A surface that mixes acidic and basic side chains with a small nonpolar patch poses a chemical problem: a binder must cover the patch without stranding the polar groups around it. Here the surface belonged to a protein adenylyltransferase from Methanocorpusculum sp., and the binder was a nanobody. All structures and effects on binding were model predictions, and none was tested experimentally.

Target sequence: MRDHVLSLLAEHIQEIRTRFGIDTLQLFGSVSRGEDTPLSDIDLLYTFQPGALSLEHVAGLEDYLEDLFERRVDLVSRKWINPYFRDTVLREAISV

Starting nanobody: QVQLQESGGGLVQAGGSLRLSCAASGRTFTIYNAGWFRQAPGTEREFVAAILWKTGITYYADSVKGRFTISIDKAKNTVYLQMNSLKPEDTAVYYCAANIRPVGSPLKLYWGQGTQVTVSS

Backbone model:
């Protein structure tokens, strides 16, 4: 599951950056650890390009990715990671 | 409000077959994927099979490949699990699960109540 998710993200990363103002995107959570089922959420960390922050961009990206994967996508801002889990999340994160 | 309703469980002899059904009902919603999990006493719940709703791509646990078939009827919002060549180790409570987006609500994983499958030797 992980390699397929990363491959699709890499294929679409230029559109994601341009269309939704995304600077960086990283995979974390159960998919990054290889512990997922086909029904598991896909967890992604994101940052915005300067001046691109927008609720419409986040909502649009979520819809785009959920349609692409046919799975729930949980988008987390890298700036707002729960401090309790920050080290674990960043250690397992895989850059697209 | 969306609910998943399983049916088709029961007692069957080894080598037999059963077909499980799981129907989604409620107000307007979109199903993104669906699957089956099972849990035997004293074990953790394990993945059995899944299907992507739009594309129809299927996934199976190694233990059931070639014996079980997952399918859908989009018009009835129903997912099926055809279980052939059943073995005593297939004995478990089988749970339907699906990622569903109800109108006006987030996409979320829903679970059925479970249906017992018992395979006797």

Residues were numbered sequentially along each chain, not by an antibody scheme, and belong to the binder unless marked as the target's. The target offered a loop bearing T37, P38 and L39, a helix bearing D63, E66 and D67, and an adjoining loop bearing E70, R71 and R72. Initially, framework residues F37 and F47 lay against the first loop, CDR2 hydrogen-bonded to target E70, and CDR3 reached the acidic helix. Each variant was built from and compared with the working design, the best obtained up to that point.

The first variant was T30S/L52R/L107R. T30 in CDR1 had no steady contact, L52 in CDR2 rested on target E70, and L107 in CDR3 lay against target E66 and R72. It ranked far lower, with no reliable pose. Arginine might have been poorly accommodated at either leucine site, particularly beside target R72.

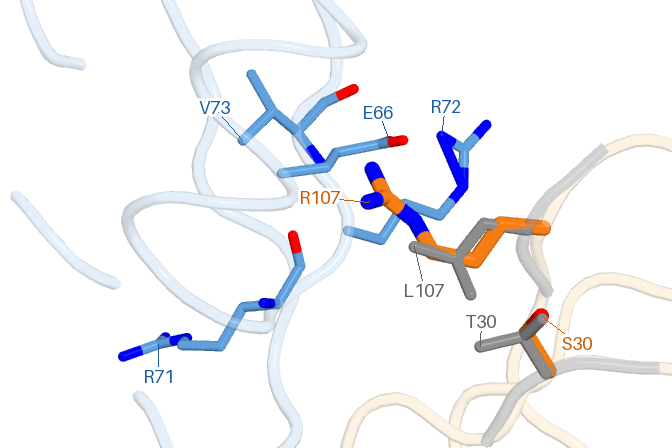
L107R and T30S laid onto the earlier pose near target E66, R71, R72 and V73, with old side chains gray, new ones orange and target residues blue. Throughout, dashed lines are the polar contacts of just the one model drawn; the text counts only contacts that most of the models share.

In Y32P/A50V/A97V, Y32 in CDR1 had covered target E66 and E70, A50 in CDR2 had touched target P38, and A97 in CDR3 had grazed target L39. The modelled interaction became much weaker, and the binding mode was uncertain. Proline may have distorted CDR1, or the valines may have crowded the interface.

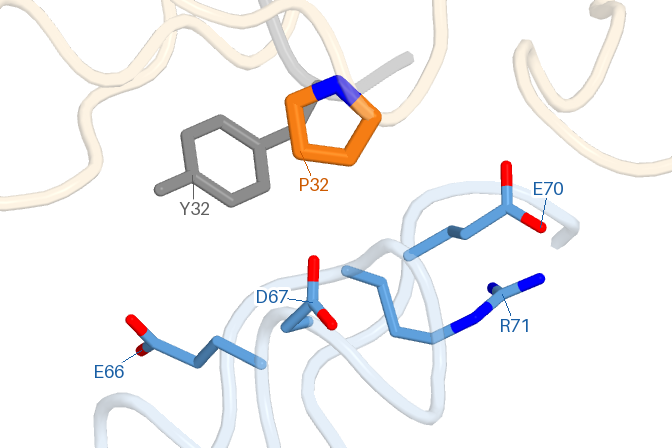
Y32P with target E66, D67, E70 and R71.

L52Y alone replaced the leucine that touched only target E70. This variant ranked higher and became the working design. The tyrosine lay against target P38, E70 and R71 and hydrogen-bonded to the P38 backbone. It probably helped by spanning both target loops, with a ring for packing and a hydroxyl for the backbone.

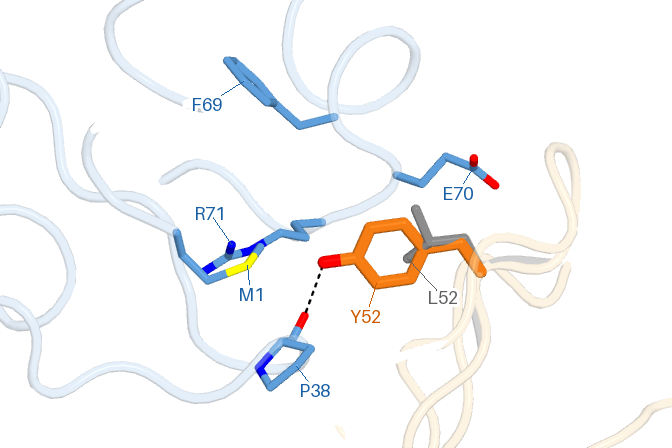
L52Y with target M1, P38, F69, E70 and R71.

N33W/K54L/R101Y changed three polar residues. N33 in CDR1 had touched target L39 and bonded to the target E70 backbone, K54 in CDR2 had held E70 through packing and a backbone hydrogen bond, and R101 in CDR3 had formed a salt bridge with target E66. The ranking fell steeply, and the complex could not be modelled with confidence. Removing positive charge opposite an acidic surface and adding bulk at 33 were both plausible causes.

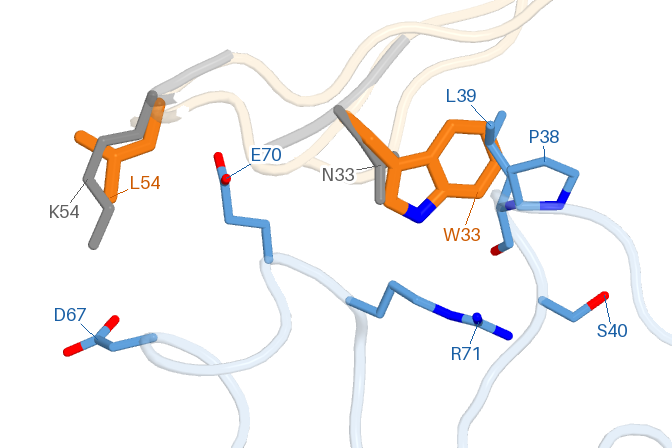
N33W and K54L laid onto the earlier pose near target P38, L39, S40, D67, E70 and R71.

N33A/G35N/Y59A altered N33 again, along with G35, which barely reached target L39, and Y59 in CDR2, which covered target M1 and P38. It ranked far lower and gave no dependable pose. The alanines could supply neither a side-chain hydrogen bond nor a ring, and asparagine may have lacked room at 35.

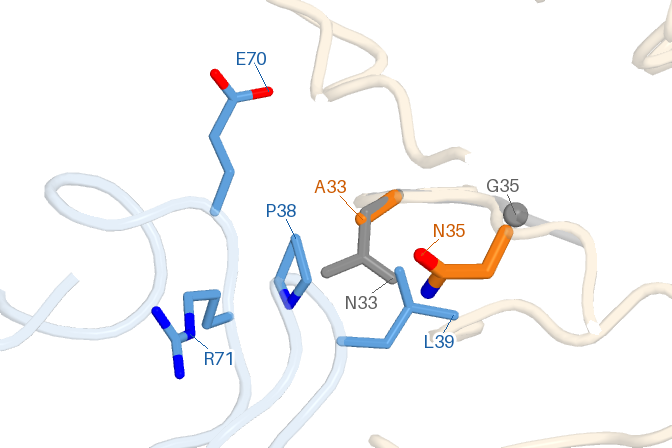
N33A and G35N laid onto the earlier pose near target P38, L39, E70 and R71.

Y32L/Y52F/L109V removed the hydroxyl of Y52, shortened L109 in CDR3, which grazed target L39, and replaced Y32, which now also hydrogen-bonded to target D67. The modelled interaction weakened sharply. F52 kept the packing but lost the bond to target P38, while L32 shifted to target E70 and R71, leaving E66 and D67. V109 still grazed target L39, and K54 gained a salt bridge with target D67. The pattern suggested that the tyrosine hydroxyls mattered, although neither was removed in isolation.

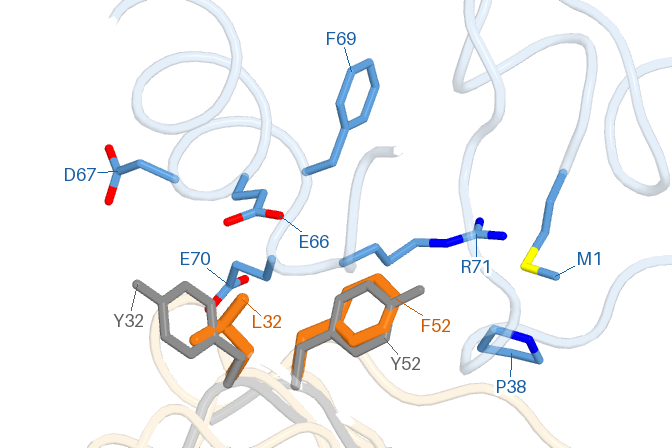
Y52F and Y32L with target M1, P38, E66, D67, F69, E70 and R71.

P106K changed a CDR3 proline with no steady target contact. The ranking was essentially unchanged, and the substitution was not retained. K106 formed a salt bridge with target E62, while K54 stopped packing against target E70. An exposed ion pair may have offered little net gain over hydration by water.

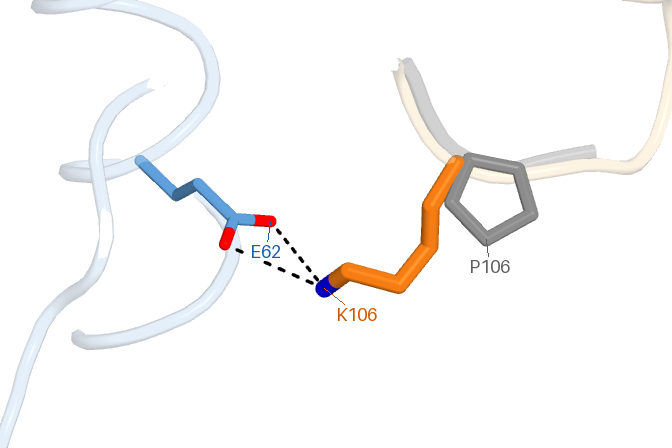
P106K with target E62.

Y52L/N99D/L109E reverted the tyrosine spanning the target loops and placed acids at N99 in CDR3, which bonded to the target L39 backbone, and at L109 nearby. This variant ranked lower. Both acids paired with target R72, but the backbone bonds to target P38 and L39 disappeared, and F37 and F47 lost contact with target T37. The new salt bridges apparently did not compensate for the looser hold on that loop.

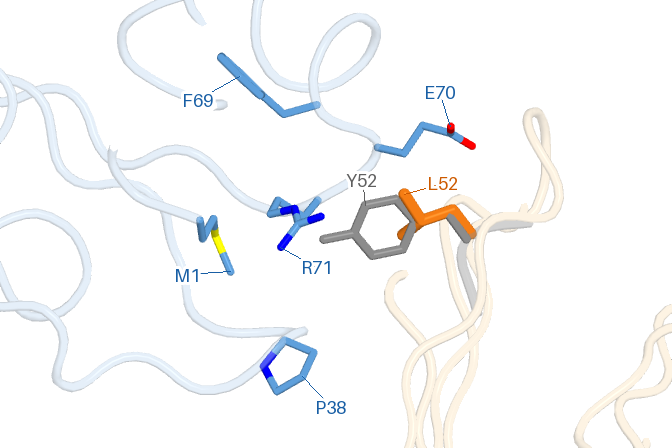
Y52L with target M1, P38, F69, E70 and R71.

N33D/Y59L/L109F involved the residues facing the target E70 backbone, target M1 and P38, and target L39, respectively. A much weaker modelled interaction resulted, without a credible pose. Among the possible causes, aspartate could not donate a hydrogen bond as asparagine had, and it brought negative charge near target E70.

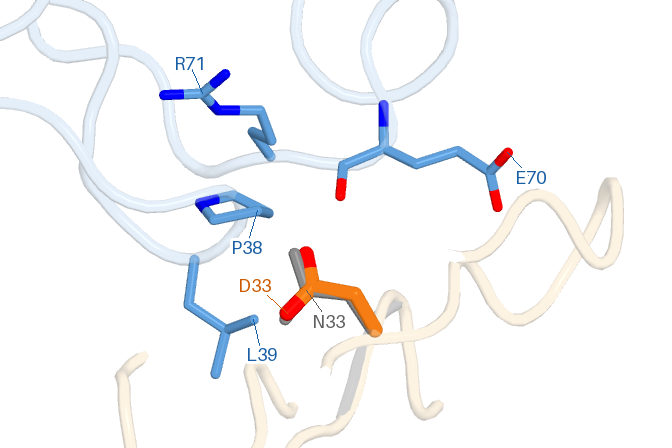
N33D laid onto the earlier pose near target P38, L39, E70 and R71.

Y32R/Y52R/L107D put charges in place of both tyrosines flanking target E70 and the leucine against target E66 and R72. It ranked far lower, and its placement was unresolved. Although the target carried complementary charges, these positions may have depended more on close packing than on ion pairing.

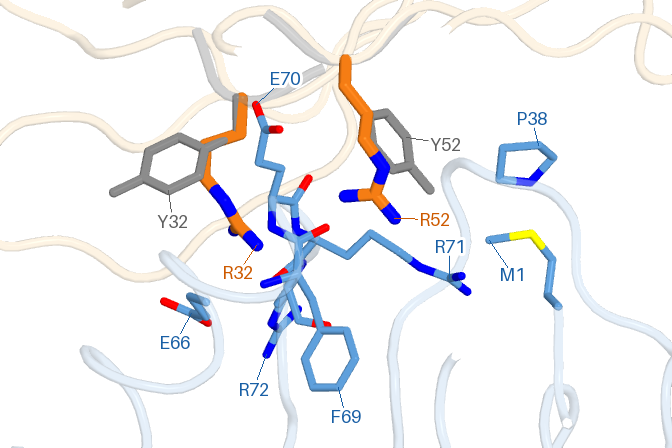
Y52R and Y32R laid onto the earlier pose near target M1, P38, E66, F69, E70, R71 and R72.

Y59I/L107Y/L109F exchanged the ring over target M1 and P38 for a branched chain, and put rings in place of the leucines near target E66, R72 and L39. The modelled interaction was again much weaker, with no trustworthy pose. All three side chains remained largely nonpolar, so a mismatch in shape was a possible explanation.

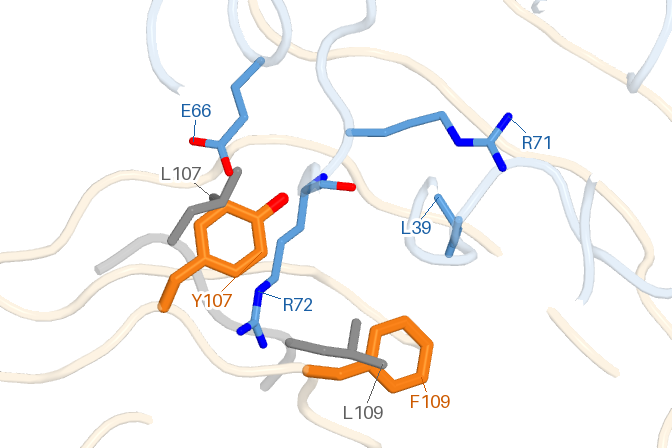
L107Y and L109F with target L39, E66, R71 and R72.

In T55S/G56E/P106K, only T55 in CDR2 had a steady contact, hydrogen-bonding to target E70 through its backbone and side chain. The modelled interaction grew stronger, and all three substitutions entered the working design. S55 preserved those bonds, E56 made no steady contact, K106 only brushed target E62, and K54 no longer packed on target E70. These contacts did not explain the gain. P106K alone had been neutral, which pointed to the CDR2 changes or to the combination.

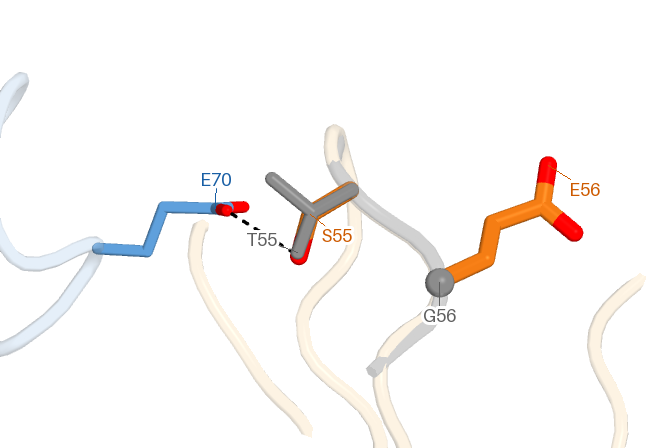
T55S and G56E with target E70.

P102A replaced another CDR3 proline that lacked a steady contact. The variant ranked about level and was not carried forward. Alanine also stayed clear of the target, suggesting that the proline ring contributed little here.

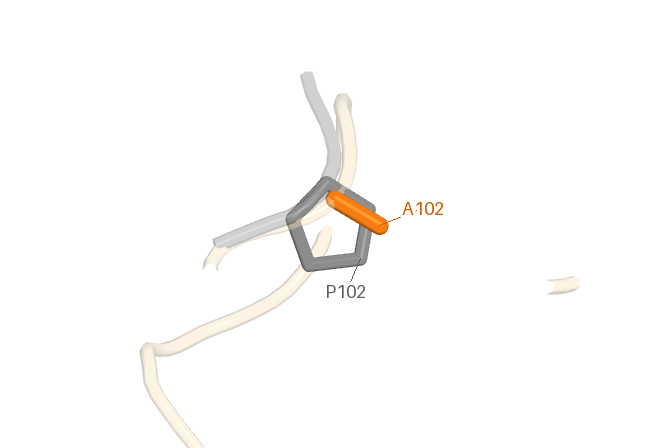
P102A, with no target residue close enough to be drawn.

N33S/T58I/S105G combined a change at N33, still against target L39 and the target E70 backbone, with changes at two residues lacking steady contacts. It ranked higher and became the working design. S33 kept the backbone bond but left target L39, and A50 moved from target P38 to L39. Y52 exchanged packing on target R71 for a hydrogen bond, and N99 came to rest against R71. A smaller donor at 33 may have let its neighbours settle, although I58 and G105, still without steady contacts, could have contributed indirectly.

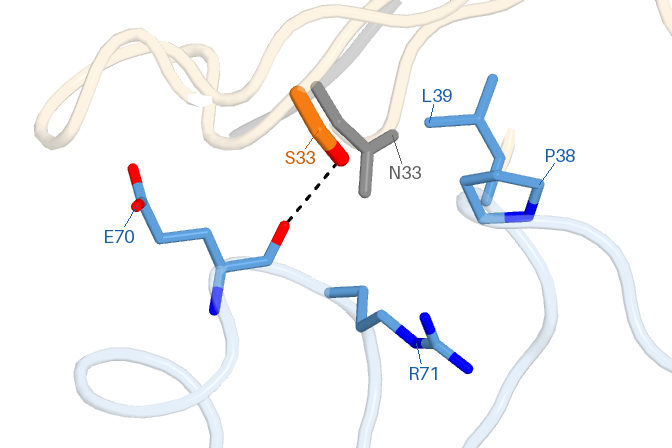
N33S with target P38, L39, E70 and R71.

A50N/Y52V/L107D altered the alanine on target L39, the tyrosine bonded to target P38 and R71, and the leucine now against target E66, R71 and R72. The ranking dropped far below that of the working design, and no convincing pose emerged. Valine probably could not span the loops, while the other substitutions put polar groups into packed positions.

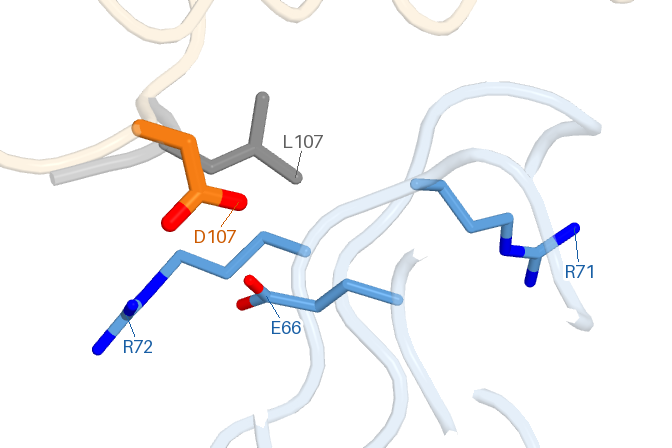
L107D laid onto the earlier pose near target E66, R71 and R72.

Y52W/S55G/L107T changed the same tyrosine and leucine, together with the serine bonded to target E70. The modelled interaction weakened greatly. W52 still bonded to the target P38 backbone and touched target M1, but lost E70 and R71, and G55 made no steady contact. T107 hydrogen-bonded to target E66 and touched R72. The diminished hold on target E70 was a likely cause.

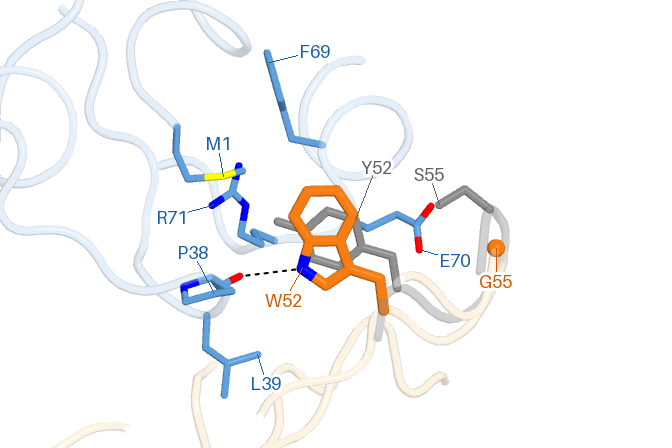
Y52W and S55G with target M1, P38, L39, F69, E70 and R71.

Y32I/A97L/L109I replaced the tyrosine on target E66, D67 and E70 and two residues beside target L39, which A97 grazed and L109 now packed against. This variant ranked far lower. I32 retained only target E70, L97 reached target L39, and I109 moved to target R72. K54 paired with target D67, but Y52 lost its packing on target P38 and its bond to R71, and W53 lost its backbone bond to target E70. The changes apparently disturbed CDR2 from a distance.

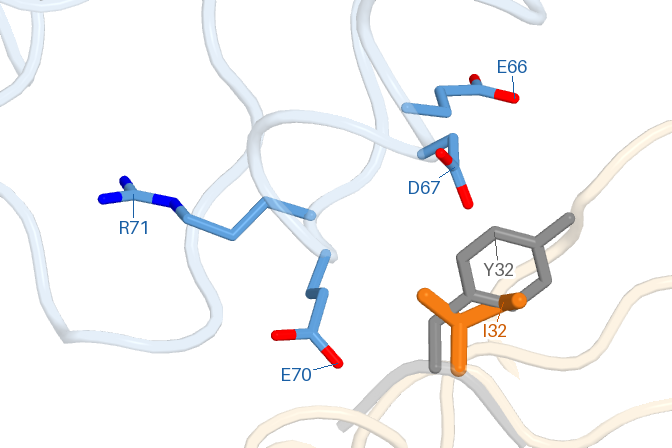
Y32I with target E66, D67, E70 and R71.

The best design overall carried N33S/L52Y/T55S/G56E/T58I/S105G/P106K. It ranked far higher than the starting nanobody, and its interface was predicted with confidence.

Final sequence: QVQLQESGGGLVQAGGSLRLSCAASGRTFTIYSAGWFRQAPGTEREFVAAIYWKSEIIYYADSVKGRFTISIDKAKNTVYLQMNSLKPEDTAVYYCAANIRPVGGKLKLYWGQGTQVTVSS

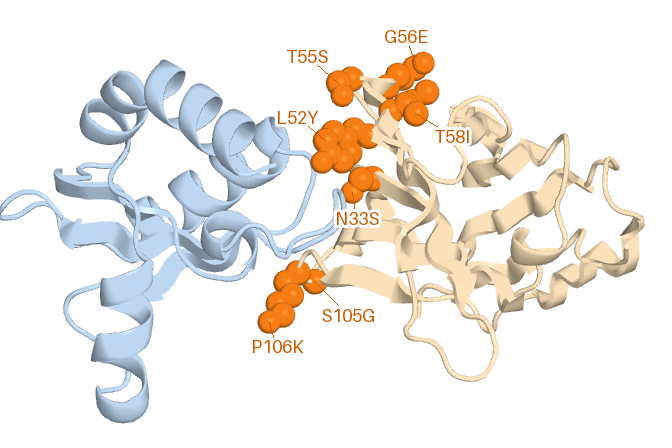
The final complex, with the target pale blue, the binder pale orange and side chains differing from the start as orange spheres.

The predictions favored a binder that surrounded target E70 with hydrogen bonds, from the backbone of residues 53 to 55 and from small hydroxyl side chains at 33 and 55. Tyrosine at 52, linking target P38 to E70 and R71, was the only substitution shown to help on its own. The favored interface also kept Y32 and the positive R101 against the acidic helix, leucine at 107 against target E66, R71 and R72, and N99 on the target L39 backbone. Aromatic F37, F47 and Y59, with the small A50 and aliphatic L109, covered target M1 and the T37 to L39 loop.

The predictions disfavored variants that replaced the tyrosines at 32, 52 or 59, changed the leucines at 107 or 109, or placed bulk or negative charge at 33, although these changes were tested only in combination. Added salt bridges did not by themselves strengthen the modelled interaction, and were no substitute for close packing and backbone hydrogen bonds.